Mutating a nanobody against a WYL domain-containing protein

The target is a WYL domain-containing protein from Pseudomonadota: MGQDHLRLAIRLERRLYLHYRDAGGRVSQRVVWPFALVYFEQARVLMAWCEQRGDFRNFRADRIAQAELQEDRYPRRRRALLQALRRTRDDAGHSLLPETDSIDR

The starting nanobody, numbered sequentially along its chain: EVKLVESGGGLVQPGGSLRLSCAASGSILDFEIIGWYRQTPGKQRDLVADIILLLGPKYGDSVKGRFTISRDNTKNTVYLQMNSLKPEDTAVYYCYGRYDKDNHYWGQGTQVTVSS

Predicted complex (target, then binder):
């Protein structure tokens, strides 16, 4: 899994299919809408909306076993996802995304 | 299986400082939101500070300028540096972590008492 696939999905606003190993070693598959890749000294974190969870999640890049760029663009502008992320602080336990078309116009 | 364990609470005089630590059993980078709330008896838990990775820290109005949240990703620990403590800062302080809307975690709490 290369860093270029993660960055490309963010740049193109396309869905990304992940094979992910969580902290407990459990492997899962999920479709995400990646909007940021954050770098630290010894870690990279992909920030995305997760379709399975219906919410934002952080994914450690070192725990992504496979990432497959999908043909479909996700239904939100990257900027709309960032605004929705900011709102999660105001409503702990609840996270609402804007409607799919409201910002893309 | 997610555990958050606070430490560093205690008794301190007004104007003093304390540093709280919250050790996570896994990577703190997995949390969408991680931070601190506090509660006095009979009241709701109030936000003290939190971090969203991309957006950085946010503080409650009553602690801005006096408290600083930070993290050490290699130790999976979140800190709250509390300076210029006042009697109204007396509370139980809770570490809080959120993976997503369905996965919220709280520590057991650590008492901070500010008294002469």

Every structure and binding change here is a computational prediction, not an observation.

1. Can a mutant with leucine 53 to arginine and leucine 55 to valine, both in CDR2, out-bind the starting nanobody? No, it is predicted to fall far short. Originally Leu53 rests against the target's Phe40, Val45 and Met47, and Leu55 against its Leu85 and Arg86. The mutant cannot be placed reliably on the target. Forcing a charge into a hydrophobic patch is a plausible cause, though the smaller valine may share the blame. The starting design remains the current lead.

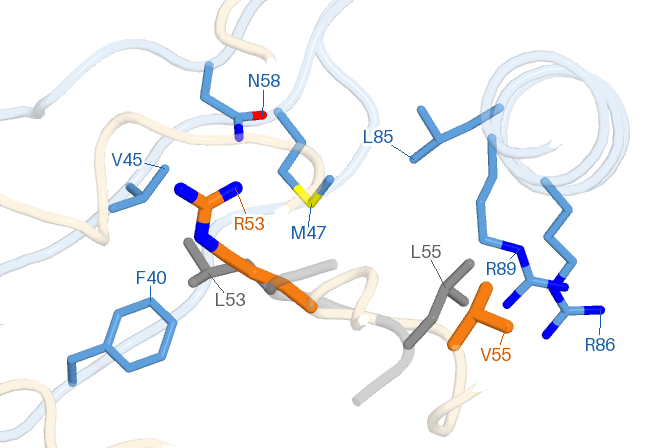
Leucine 53 to arginine and leucine 55 to valine near target Phe40, Val45, Met47, Leu85 and Arg86, with old side chains gray, new ones orange and target residues blue. In every panel, a dashed line is a polar contact in that particular model; the text follows the consensus of the predictions, so the two can differ.

2. Is binding tighter or looser after isoleucine 51 to leucine in CDR2? Neither, really, according to the prediction. Both side chains only graze the target's Arg89, so reshaping this one probably matters little. A couple of contacts slip elsewhere, including binder Leu53 with target Met47, and the mutation is not kept.

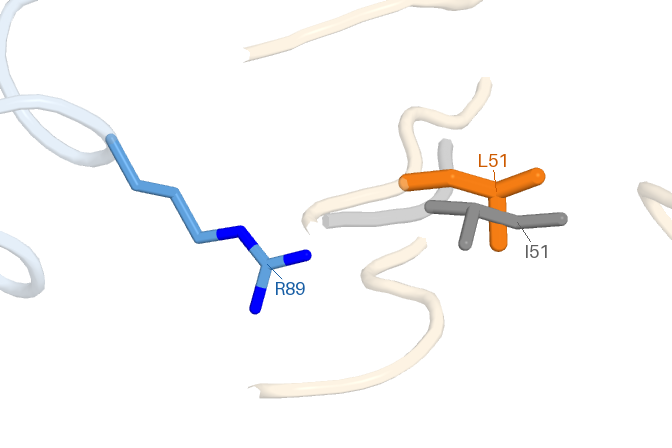
Isoleucine 51 to leucine, with target Arg89.

3. Can aspartate 50 to asparagine in CDR2 be regarded as beneficial? Yes, the predicted benefit is large. Asp50 forms a salt bridge with the target's Arg89, whereas Asn50 simply lies against it. The binder's Ile33 and Leu55 now also reach Arg89, and its framework Tyr37 meets target Ala92. Burying a carboxylate means stripping away its water, so a neutral group of similar size may cost less and let its neighbors settle closer. This mutant becomes the current lead.

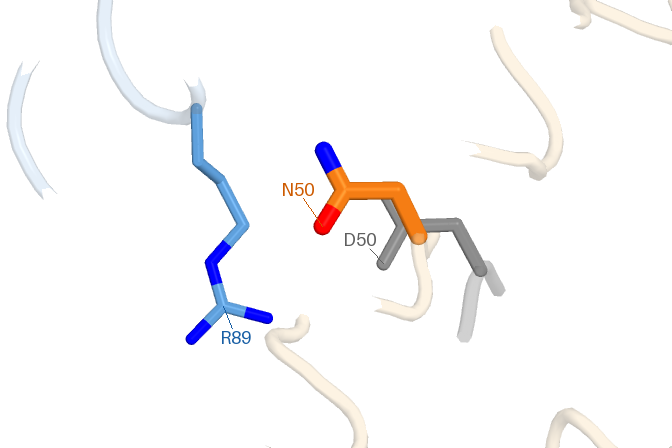
Aspartate 50 to asparagine, with target Arg89.

4. Is glutamate 32 to threonine in CDR1 expected to enhance or reduce affinity? It is expected to enhance it. Glu32 touches the target's Phe56 and Leu85 but holds a negative charge close to its Asp55. Thr32 keeps Phe56 and trades Leu85 for Arg57. Relief of the repulsion is the likely gain, despite a lost salt bridge between binder Asp100 and target Arg57. The current lead now carries Thr32 and Asn50.

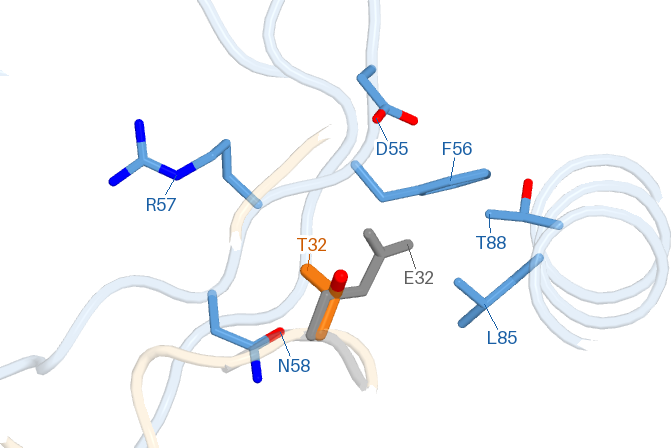
Glutamate 32 to threonine, with target Asp55, Phe56, Arg57 and Leu85.

5. Does binding drop with isoleucine 33 to tyrosine in CDR1? Yes, the modelled binding drops. Ile33 sits snugly against Thr88 and Arg89 on a target helix, while the tyrosine only brushes Thr88 and Ala92. The binder's Leu54 also loses target Phe35. The ring seems a poor fit for a spot that suits a compact, branched side chain, and Ile33 stays.

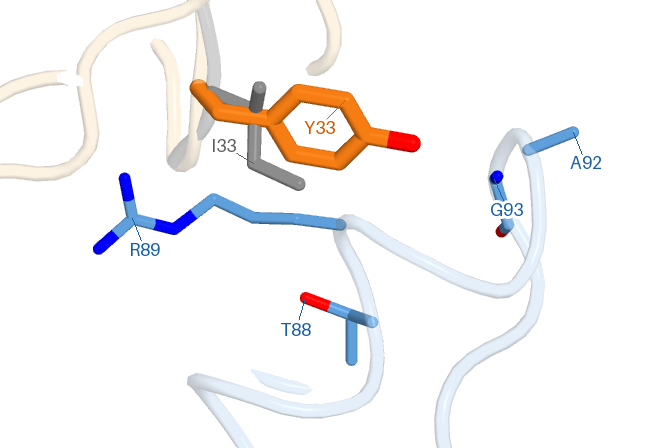
Isoleucine 33 to tyrosine, with target Thr88, Arg89 and Ala92.

6. Does serine 27 to asparagine in CDR1 compromise binding? No, predicted binding is intact, though no better. Ser27 hydrogen-bonds to the target's Arg60, and Asn27 touches that arginine without the bond. This suggests that the hydrogen bond is worth little. The current lead is unchanged.

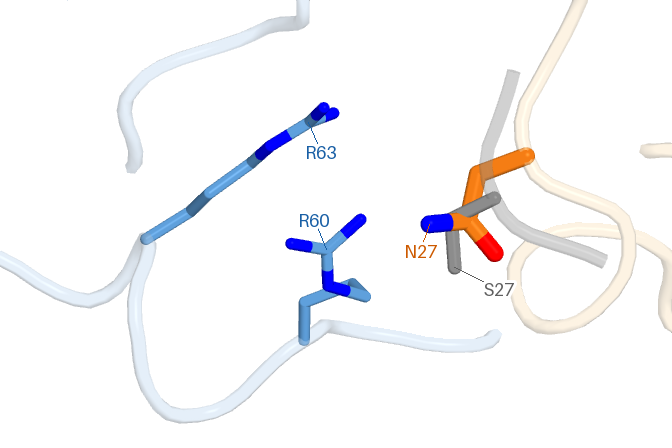
Serine 27 to asparagine, with target Arg60 and Arg63.

7. Can phenylalanine 31 to leucine in CDR1, with asparagine 50 to glutamine in CDR2, beat the current lead? No, the pair falls short in the prediction. Position 31 keeps its backbone hydrogen bond to the target's Asn58. Gln50 adds a hydrogen bond to target Arg89, but binder Ile33 loses touch with that arginine. The longer amide may disturb the fit, or the missing phenylalanine ring may have supported the loop. The two effects cannot be separated, and neither mutation is kept.

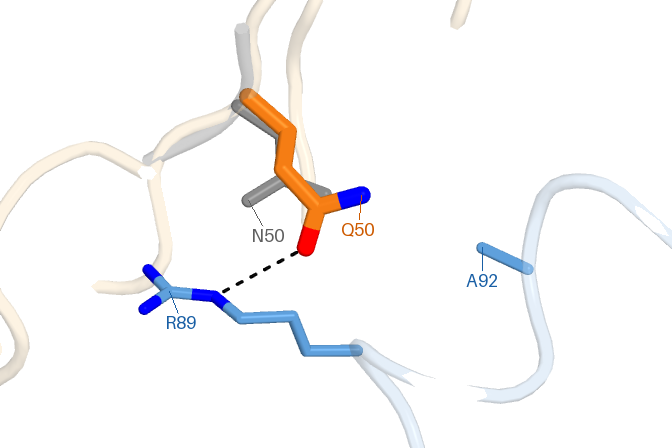
Asparagine 50 to glutamine, with target Arg89 and Ala92.

8. Will binding be tighter or looser with aspartate 100 to lysine in CDR3? Much looser, by prediction. Asp100 forms a salt bridge with the target's Arg53 and lies along its Asp55 and Arg57. With lysine, no trustworthy binding arrangement emerges. A positive charge beside these arginines probably turns attraction into repulsion, so Asp100 stays.

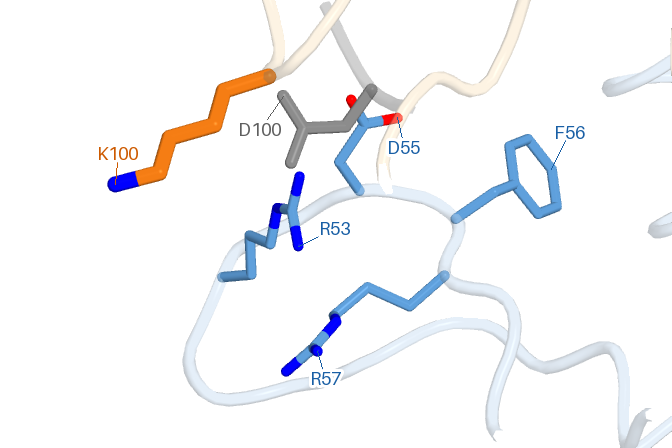
Aspartate 100 to lysine, with target Arg53, Asp55 and Arg57.

9. Is leucine 53 to arginine in CDR2, paired with tyrosine 96 to threonine in CDR3, good for engaging the target? No, it is predicted to be severely detrimental. In the current lead, Leu53 contacts the target's Phe40 and Val45, and Tyr96 covers its Ala92 and Gly93. The mutant has no dependable bound structure. Its resemblance to the first mutant casts suspicion on arginine at binder position 53, but losing the tyrosine ring could also hurt. Both mutations are discarded.

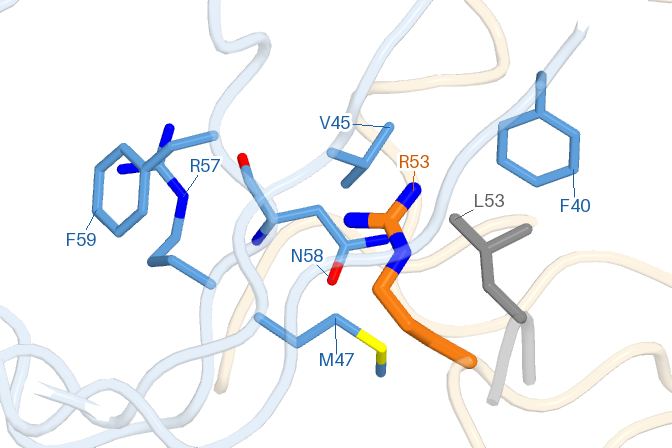
Leucine 53 to arginine, laid onto the earlier design's pose, with target Phe40, Val45 and Met47.

10. Should tyrosine 99 to leucine in CDR3 raise or lower affinity? It is expected to do neither. Either side chain makes only glancing contact with the target's Phe56 and Arg57, so the ring appears to contribute little. Binder Asp100 regains its salt bridge to target Arg57 without a clear benefit, and Tyr99 stays.

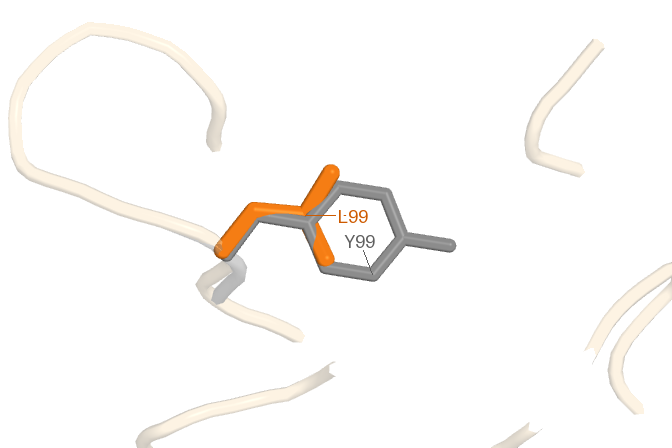
Tyrosine 99 to leucine, with no target residue near enough to be drawn.

11. Does binding fall with tyrosine 96 to asparagine and aspartate 100 to glutamate, both in CDR3? Yes, computed binding falls sharply. Glu100 keeps the aspartate's contacts, including the salt bridge to target Arg53. Asn96, however, has no stable contact in place of the tyrosine's hold on target Ala92 and Gly93, and binder Tyr37 loses its hydrogen bond to the Ala92 backbone. The lost ring is therefore the likelier cause, although it is not tested alone. The current lead stands.

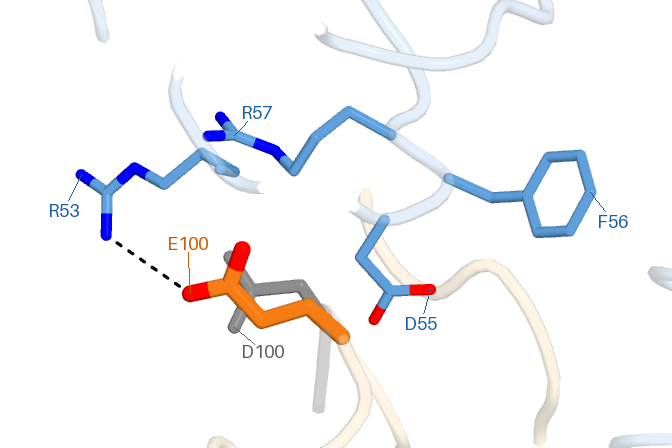
Aspartate 100 to glutamate, with target Arg53, Asp55 and Arg57.

12. Is binding compromised by aspartate 30 to tyrosine in CDR1? Yes, it is predicted to weaken. Asp30 makes a salt bridge with the target's Arg63. Tyr30 offers a hydrogen bond instead and leans on target Arg60, which loses its contacts with binder Ser27 and Leu29. The ring apparently cannot make up for the charge pair, so Asp30 stays.

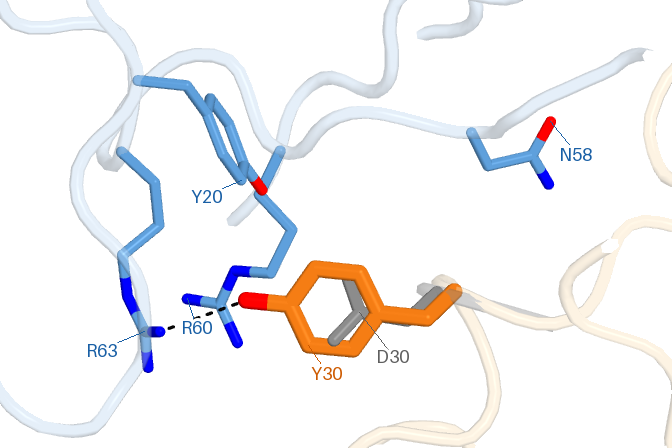
Aspartate 30 to tyrosine, with target Arg60 and Arg63.

13. Can aspartate 100 to asparagine in CDR3 outdo the current lead? No, its modelled binding falls short. Asn100 still touches the target's Asp55 but gives up the Arg53 salt bridge and the Arg57 contact. Since the shape hardly changes, the negative charge seems to be what counts. The swap that helps at binder position 50 hurts here and is not kept.

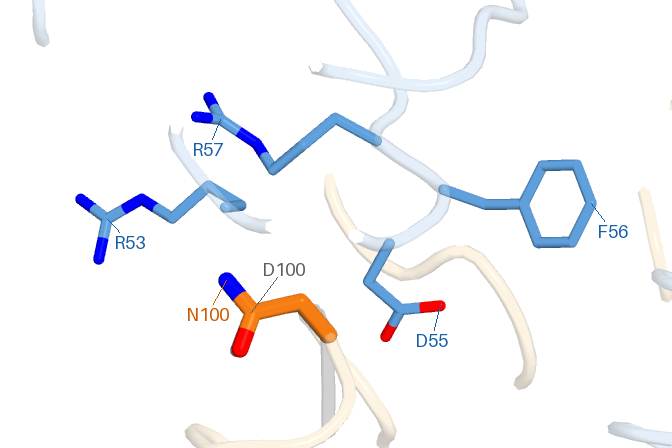
Aspartate 100 to asparagine, with target Arg53, Asp55 and Arg57.

14. Is binding tighter or looser after threonine 32 to leucine in CDR1 and leucine 53 to isoleucine in CDR2? Tighter, the prediction says. Leu32 keeps the target's Phe56 and exchanges Arg57 for Leu85, recovering the original glutamate's reach without its charge. Ile53 adds target Val38 and Met47 to Phe40 and Val45. Both plausibly improve the hydrophobic fit, and neither can be credited alone. They join Asn50 in the current lead.

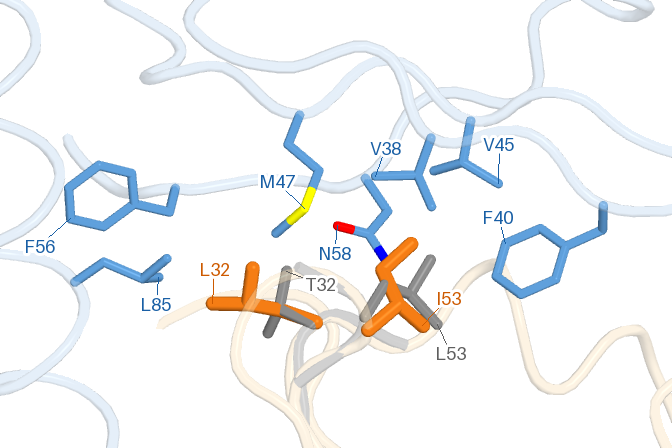
Threonine 32 to leucine and leucine 53 to isoleucine, with target Val38, Phe40, Val45, Met47, Phe56 and Leu85.

15. Can asparagine 50 to threonine with isoleucine 52 to threonine, both in CDR2, be counted as beneficial? No, they are predicted to be detrimental. Thr50 hydrogen-bonds to the backbone of target Arg89, where Asn50 rests against that residue. Thr52 keeps Arg89 but loses the isoleucine's contact with target Leu85, and binder Lys58 loses its salt bridge to target Asp90. Thinner hydrophobic cover on the helix may be responsible, though either mutation could contribute. Neither is kept.

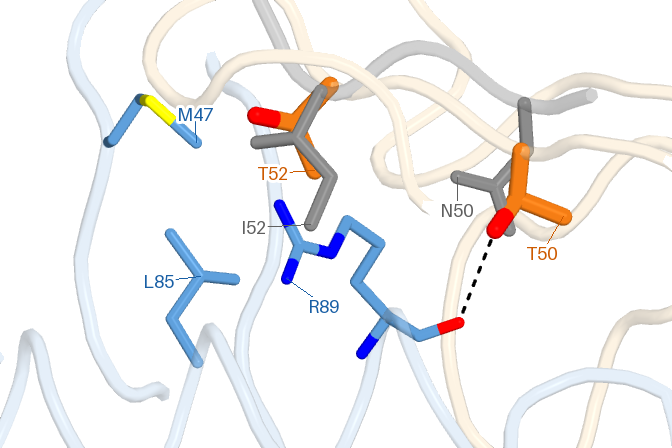
Asparagine 50 to threonine and isoleucine 52 to threonine, with target Leu85 and Arg89.

16. Is histidine 104 to glutamine in CDR3 likely to enhance or reduce affinity? Neither is expected. His104 only skims the target's Ser95, and Gln104 makes no lasting contact, so the position appears peripheral. His104 stays.

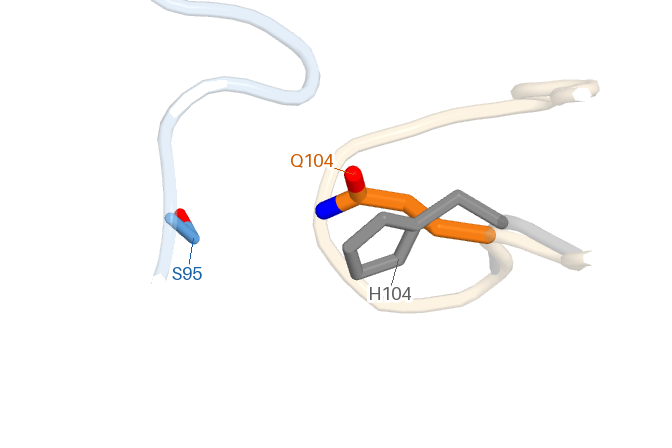
Histidine 104 to glutamine, with target Ser95.

The best design overall is mutant 14, predicted to bind far better than the start and modelled with a confident interface. It combines glutamate 32 to leucine, aspartate 50 to asparagine and leucine 53 to isoleucine: EVKLVESGGGLVQPGGSLRLSCAASGSILDFLIIGWYRQTPGKQRDLVANIIILLGPKYGDSVKGRFTISRDNTKNTVYLQMNSLKPEDTAVYYCYGRYDKDNHYWGQGTQVTVSS

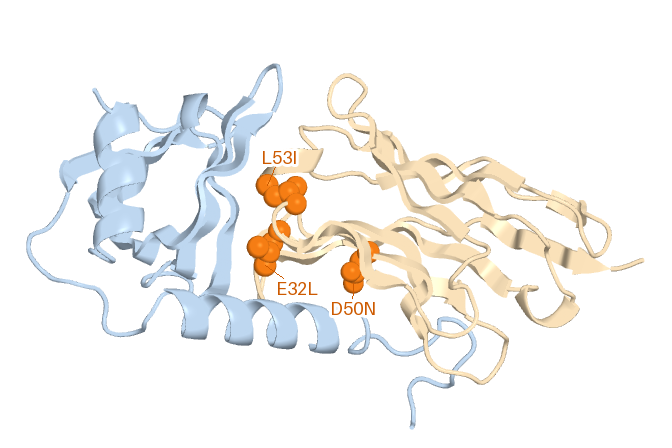
The whole final complex, with the target pale blue, the binder pale orange and side chains that differ from the start as orange spheres.

What does this target want from a binder? The predictions favor a hydrophobic center. The binder's Leu29, Ile53 and Leu54 cover the target strands around Phe35, Val38, Phe40, Val45 and Met47, while its Ile33, Ile52 and Leu55 line the helix from Leu85 to Arg89. Binder position 32 does best uncharged, with leucine bridging target Phe56 and Leu85. At position 50, asparagine is favored over aspartate, even at the price of a salt bridge.

Around that center, the predictions favor negative charges at binder positions 30 and 100, facing target Arg63 and the Arg53 and Arg57 pair. They also support keeping binder Tyr96 beside Tyr37 over target Ala92 and Gly93. The binder's Lys58 and Arg98 pair with target Asp90 and Asp55, though neither is tested. Binder positions 27, 51, 99 and 104 tolerate the mutations tried but gain nothing.

The predictions argue against tyrosine at binder position 30 or 33, glutamate at 32, and lysine or asparagine at 100. On the weaker evidence of paired mutations, they also disfavor arginine at 53, glutamine or threonine at 50, and small polar residues at 52 or 96.